Interviewer: The target is an ArnR1-like winged helix-turn-helix domain-containing protein: MLQLKEKLHLILKCISTDSMAKLKDMDRTLPLIEHLLFHGFIKELQDEYQEKKYEITDKGIKMLKNIEK

The starting binder is a nanobody: QVQLQESGGGLVQPGGSLRLSCAASGTISSFDAYGWYRQAPGKERELVASIFDGVFAAYAESVEGRFTISRDNVKNTLYLQMNSLKPEDTAMYYCRDVLYMSWGQGTQVTVSS

Modelled complex:
Amino acid sequence: MLQLKEKLHLILKCISTDSMAKLKDMDRTLPLIEHLLFHGFIKELQDEYQEKKYEITDKGIKMLKNIEK
Amino acid sequence: QVQLQESGGGLVQPGGSLRLSCAASGTISSFDAYGWYRQAPGKERELVASIFDGVFAAYAESVEGRFTISRDNVKNTLYLQMNSLKPEDTAMYYCRDVLYMSWGQGTQVTVSS
Repeated sequence: MLQLKEKLHLILKCISTDSMAKLKDMDRTLPLIEHLLFHGFIKELQDEYQEKKYEITDKGIKMLKNIEK
Repeated sequence: QVQLQESGGGLVQPGGSLRLSCAASGTISSFDAYGWYRQAPGKERELVASIFDGVFAAYAESVEGRFTISRDNVKNTLYLQMNSLKPEDTAMYYCRDVLYMSWGQGTQVTVSS
């Protein structure tokens, strides 16, 4: 069972490598993505090709560094 | 595993304040995330406040500056302080652990003159 910190790291790695397909097999990732968007820790990129893509924001990077201490 | 119980709702006049509580029982992780949602009659349930690790808080635009989410780690209790209440804030309010999808019965907030 992954802790929230571990899930956050995996989700953000998948976002940074454009490997979102791996996330759909993970338990309960959609609610966490919803809250990450709500906080502004990630943002949805404009989709010219009808694919959802996300990017970590500076605020999200700061949050990760704070919880990693 | 974690069970959440909402309380603190009631009837209040516009401009008034309420503090909602969400008591947790069971095992709580060292890092956590919670949200408050609300559902008004005839509307979809919406996320209004979220808190990560007891310190990173965010709010819907409609409640920013009026609502404050907080967590007391000693009491294992999540709070929503609601100030400057408006009739539009009338709804059933629910708290939720971000990783768990079960809903409780909620607590009713009614803002009316």

Where do they meet?

Designer: Mainly on the target's helices. Binder Tyr37 and Ser50 hydrogen-bond to target His35, and Ser50 also to target His39. Binder Phe52 lies against both histidines and target Phe41, while CDR3 reaches target Leu4, Lys7 and Arg28. Numbering runs sequentially along each chain, without an antibody scheme. All structures and outcomes here are computed predictions, not measurements.

Interviewer: Does the first trial, Ser50→Trp, Ala58→Ser and Tyr59→Val, gain or lose affinity?

Designer: It loses a great deal of predicted affinity, and no reliable pose emerges. Tryptophan probably cannot fit where the small serine bonds to both target histidines. The starting design remains the baseline, which changes only when a trial beats it.

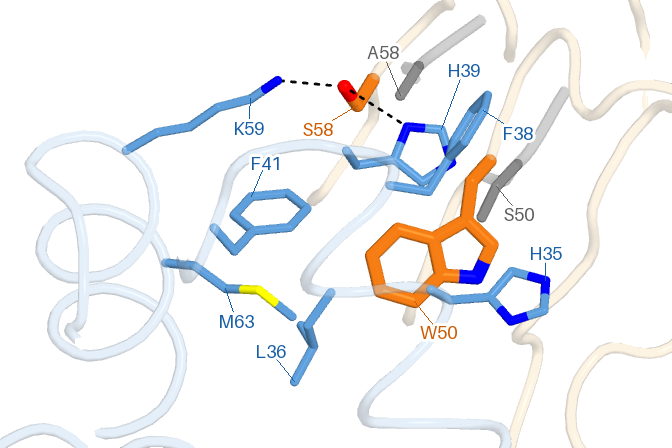
Ser50→Trp and Ala58→Ser, old side chains gray and new orange, with target His35, Phe38 and His39 in blue. Each close-up shows one of several predicted models, with close polar atoms joined by dashes; the description keeps to bonds found in a majority of the models.

Interviewer: How do Ala57→Asn, Leu99→Gly and Tyr100→Phe affect recognition?

Designer: Predicted recognition suffers, and the pose is uncertain. Binder Leu99 rests against target Leu4 and Lys7, and glycine has no side chain to replace that packing.

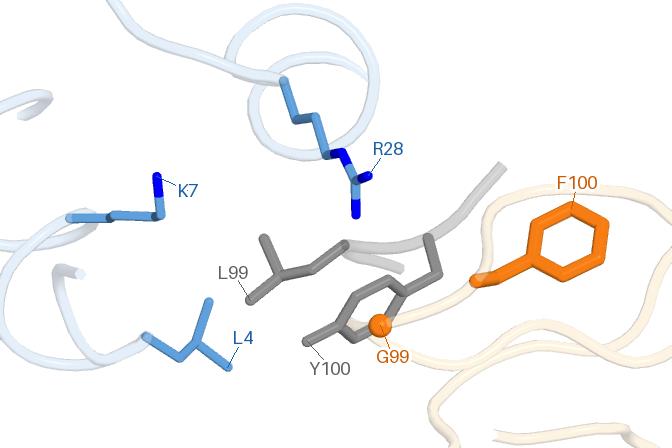
Leu99→Gly and Tyr100→Phe overlaid on the baseline pose, near target Leu4, Lys7 and Arg28.

Interviewer: Do Phe31→Gln, Tyr34→Ser and Ala58→Ser strengthen binding?

Designer: No, modelled binding weakens. Binder Ser58 adds a hydrogen bond to target His39, but position 31 loses target Leu4 and Ile67, and binder Phe52 loses target Leu32 and His35. The lost packing may outweigh the bond.

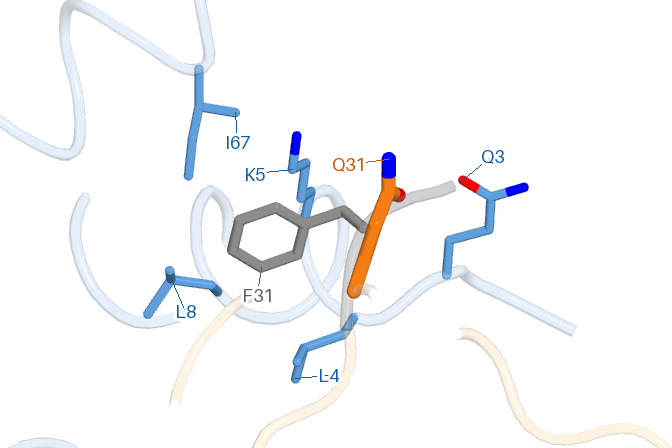
Phe31→Gln beside target Leu4, Lys5 and Ile67.

Interviewer: What happens to affinity with Tyr34→Gly, Ser50→Arg and Phe56→Met?

Designer: Predicted affinity falls sharply, with no dependable pose. Crowding at binder position 50 is again plausible, though the other substitutions could contribute.

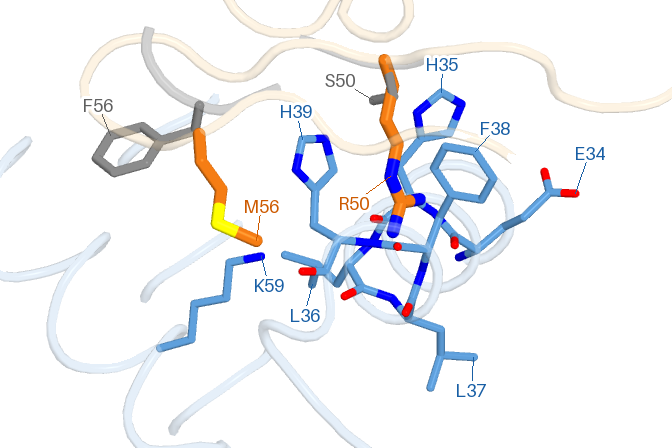
Ser50→Arg and Phe56→Met overlaid on the baseline pose, near target His35, Phe38 and His39.

Interviewer: How does recognition respond to Phe31→Tyr, Gly35→Ala and Phe52→Leu?

Designer: It looks essentially the same in the prediction, so the baseline stays. Binder Leu52 still touches target His35, His39 and Phe41, suggesting leucine can stand in for the ring. Binder Tyr31 makes no lasting contact, so the original packing there may be dispensable.

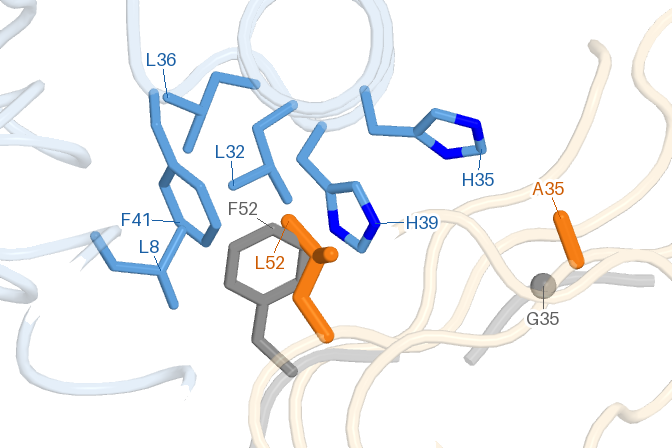
Phe52→Leu and Gly35→Ala with target His35, His39 and Phe41.

Interviewer: Do Phe52→Arg and Phe56→Met tighten binding?

Designer: No, predicted binding is far weaker, and the binder cannot be placed reliably. Both rings touching target Phe41 disappear, and arginine probably brings charge into a largely nonpolar patch.

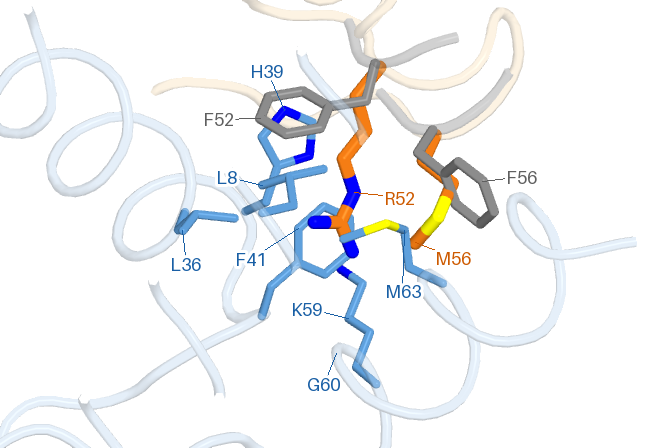
Phe52→Arg and Phe56→Met overlaid on the baseline pose, near target His39, Phe41 and Met63.

Interviewer: Is affinity gained or lost with Phe31→Met, Phe56→Ser and Leu99→Phe?

Designer: Predicted affinity rises, and all three enter the baseline. Binder Phe99 keeps leucine's contacts, including the backbone hydrogen bond to target Arg28, and adds target Gln3. Binder Ser56 trades aromatic packing for a backbone hydrogen bond to target His39, while binder Met31 has no stable contact. The larger side chain at 99 may help, but its effect isn't isolated.

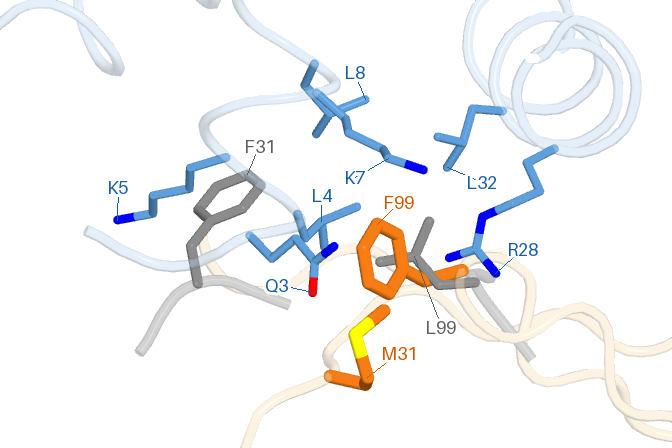
Leu99→Phe and Phe31→Met with target Gln3, Leu4, Lys7 and Arg28.

Interviewer: What do Phe52→Ile, Asp53→Thr and Ala57→Ser do to recognition?

Designer: Modelled recognition suffers. Binder Ile52 keeps target His39 and Phe41 but loses His35, perhaps because isoleucine, branching near the backbone, fits less well. A new salt bridge from binder Asp32 to target Lys7 apparently cannot compensate.

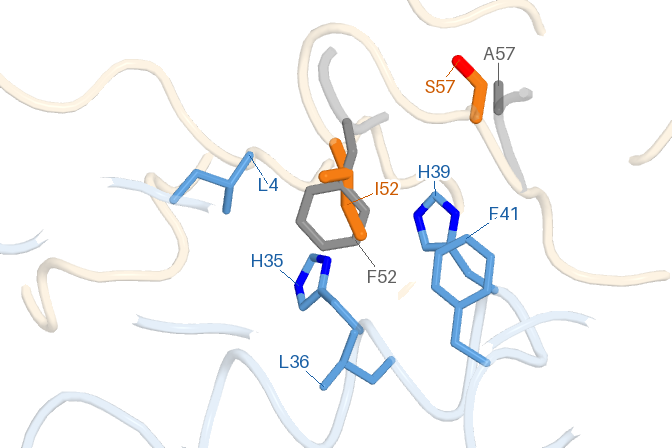
Phe52→Ile and Ala57→Ser beside target His35, His39 and Phe41.

Interviewer: Do Asp32→Ala, Ala33→Leu and Ala57→Ser strengthen binding?

Designer: Yes, predicted binding strengthens, and this becomes the baseline. Binder position 33 switches from target Leu4 to His35, while binder Phe52 leaves that histidine and reaches target Leu8 and Met63. The other two substituted residues only graze the target, so this repacking is a plausible cause.

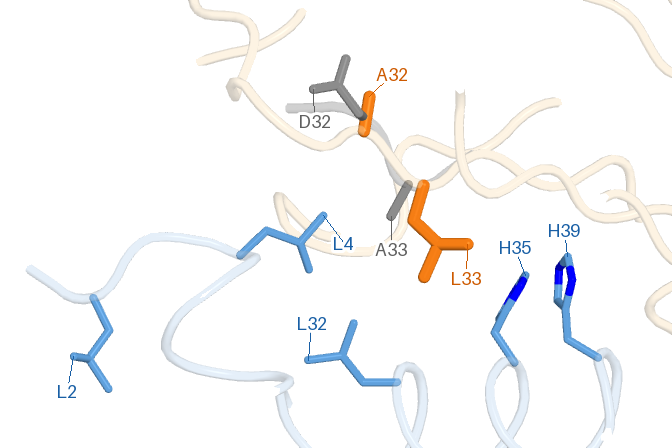
Ala33→Leu and Asp32→Ala with target Leu4, Leu32 and His35.

Interviewer: Which way does affinity move with Leu33→Val, Tyr59→Ile and Phe99→Leu?

Designer: Down, in the prediction. Binder Val33 touches more target residues, but Leu99 gives up target Gln3 and Lys7. That supports a preference for the broader ring at 99.

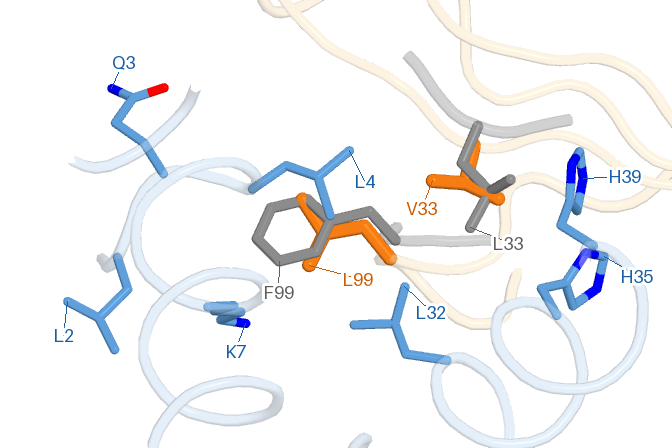
Phe99→Leu and Leu33→Val with target Gln3, Leu4, Lys7 and His35.

Interviewer: How do Asp53→Thr and Tyr59→Gln affect recognition?

Designer: Predicted recognition improves, and both carry forward. Neither residue makes much contact, so their own interactions don't explain it. Elsewhere, binder Ser50 gains a backbone hydrogen bond to target His39, Phe52 regains target His35, and Phe99 adds target Leu32.

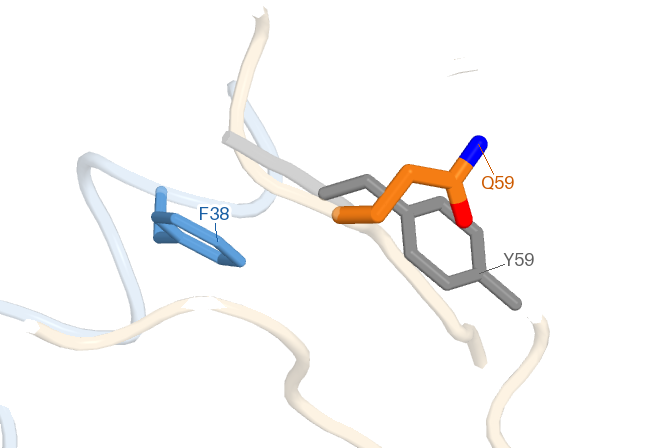
Tyr59→Gln beside target Phe38.

Interviewer: Do Val55→Ile and Gln59→Tyr make binding stronger?

Designer: No, computed binding stays about the same, and neither is kept. Before and after, these positions only brush target Phe41 and Phe38, respectively. Binder Gln59 therefore seems inessential.

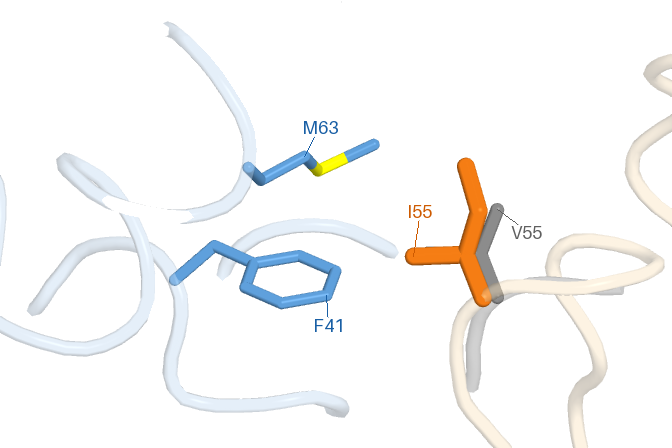
Val55→Ile near target Phe41 and Met63.

Interviewer: Does the trial with Tyr34→Asn, Gly35→Leu and Ser56→Ala gain or lose affinity?

Designer: The predicted loss is large, with no trustworthy pose. Alanine lacks the hydroxyl of binder Ser56, which hydrogen-bonds to target His39. Leucine may also overfill the space beside target His35.

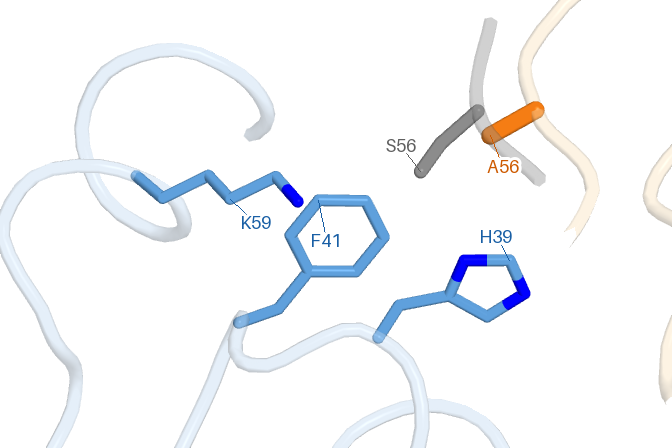
Ser56→Ala with target His39, Phe41 and Lys59.

Interviewer: How does recognition fare with Ile51→Gln, Ser57→Thr and Val98→Thr?

Designer: It suffers badly in the model. Binder Thr98 adds a hydrogen bond to target His35, but Phe99 loses target Lys7 and Leu32. Those changes hardly explain so large a drop. Replacing binder Ile51, usually buried in nanobodies, might unsettle CDR2.

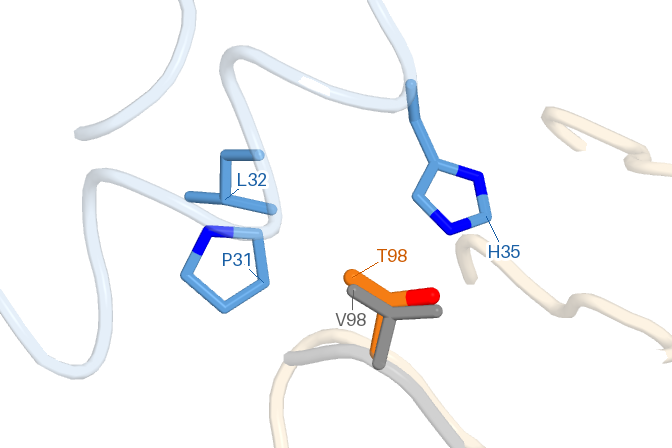
Val98→Thr beside target Pro31, Leu32 and His35.

Interviewer: Is binding stronger with Ser50→Arg, Ser56→Ile and Arg96→Val?

Designer: No, it is expected to be much weaker, and the pose is unresolved. Both binder serines that bond to target His39 give way to bulkier residues, probably dismantling that polar network.

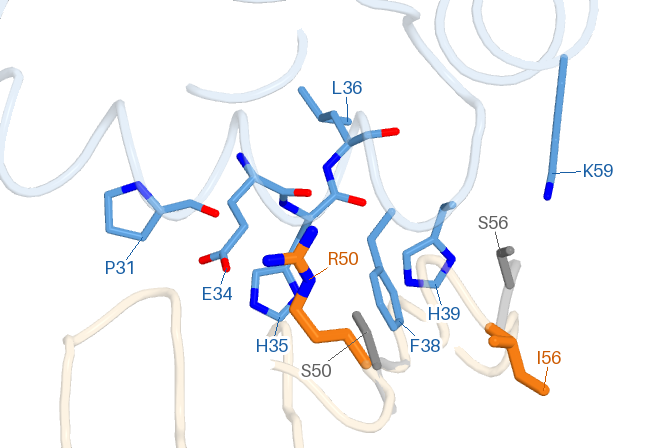
Ser50→Arg and Ser56→Ile overlaid on the baseline pose, near target His35, Phe38 and His39.

Interviewer: Do Ala32→Thr, Gly35→Phe and Ser50→Arg raise or lower affinity?

Designer: They lower predicted affinity steeply, leaving no convincing pose. Two small binder residues near target His35 become large, which likely keeps the surfaces apart.

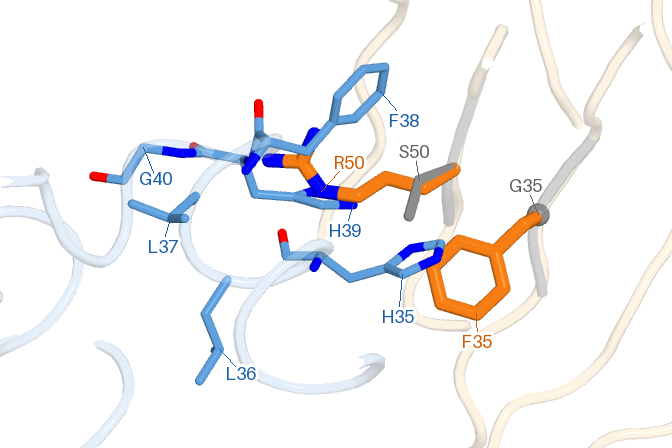
Ser50→Arg and Gly35→Phe overlaid on the baseline pose, near target His35, Phe38 and His39.

Interviewer: What is the effect on recognition of Tyr34→Gln, Phe52→Met and Arg96→Leu?

Designer: Predicted recognition suffers greatly, and the binder shifts. Its Met52 touches target Lys59 and Met63, having left Leu8, His35, His39 and Phe41. Backbone hydrogen bonds to target His39 and Arg28 also vanish. Flexible methionine may anchor this patch poorly.

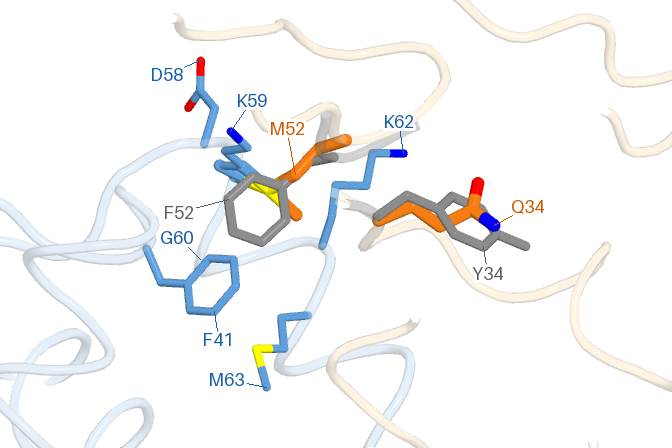
Phe52→Met and Tyr34→Gln near target Phe41, Lys59 and Met63, with the old binder overlaid on the new pose.

Interviewer: Do Ser56→Tyr, Ala58→His and Phe99→Lys strengthen binding?

Designer: No, modelled binding gets far weaker. Binder Tyr56 hydrogen-bonds to target Asn66 instead of His39, and binder His58 bonds to the backbone of target Phe38. But binder Lys99 retains none of the ring's contacts, a loss that probably outweighs those bonds.

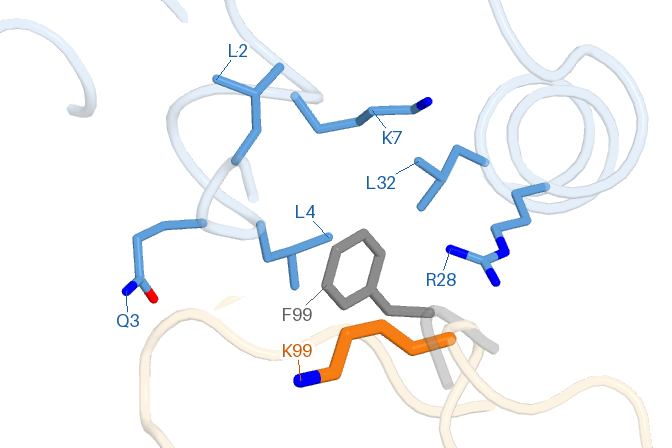
Phe99→Lys with target Gln3, Leu4, Lys7, Arg28 and Leu32.

Interviewer: Which design is best overall?

Designer: The baseline carrying Phe31→Met, Asp32→Ala, Ala33→Leu, Asp53→Thr, Phe56→Ser, Ala57→Ser, Tyr59→Gln and Leu99→Phe. It is predicted to be far better than the start, with a confidently modelled interface: QVQLQESGGGLVQPGGSLRLSCAASGTISSMALYGWYRQAPGKERELVASIFTGVSSAQAESVEGRFTISRDNVKNTLYLQMNSLKPEDTAMYYCRDVFYMSWGQGTQVTVSS

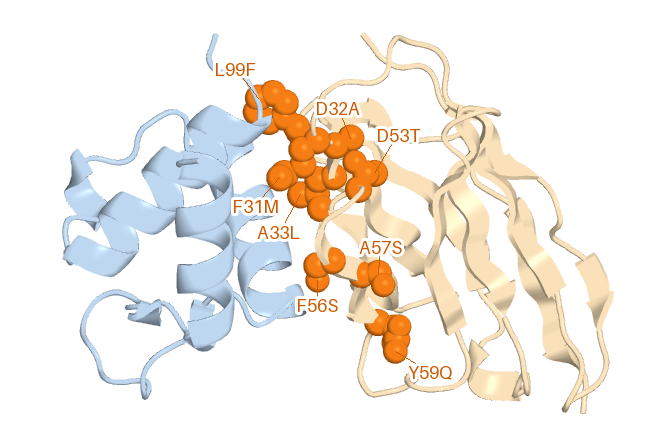
The final complex, target pale blue and binder pale orange, with side chains that differ from the start as orange spheres.

Interviewer: What does this target want from a binder?

Designer: The predictions favor hydrogen bonds to target His35 and His39, surrounded by nonpolar packing. On the binder, Tyr37 and the small serines at 50 and 56 supply the bonds. Leu33 and Val98 flank target His35, while binder Leu47, Ala58 and Ala60 cover target Phe38. Phenylalanine suits position 52, though leucine appears tolerated, and also 99, where it spans target Leu4, Lys7 and Arg28.

The predictions disfavor bulk at binder positions 35 and 50, positive charge at 52 or 99, and a smaller side chain at 99. Extra hydrogen bonds do not seem to repay lost packing. Because every trial combines substitutions, these preferences for single positions remain inferences.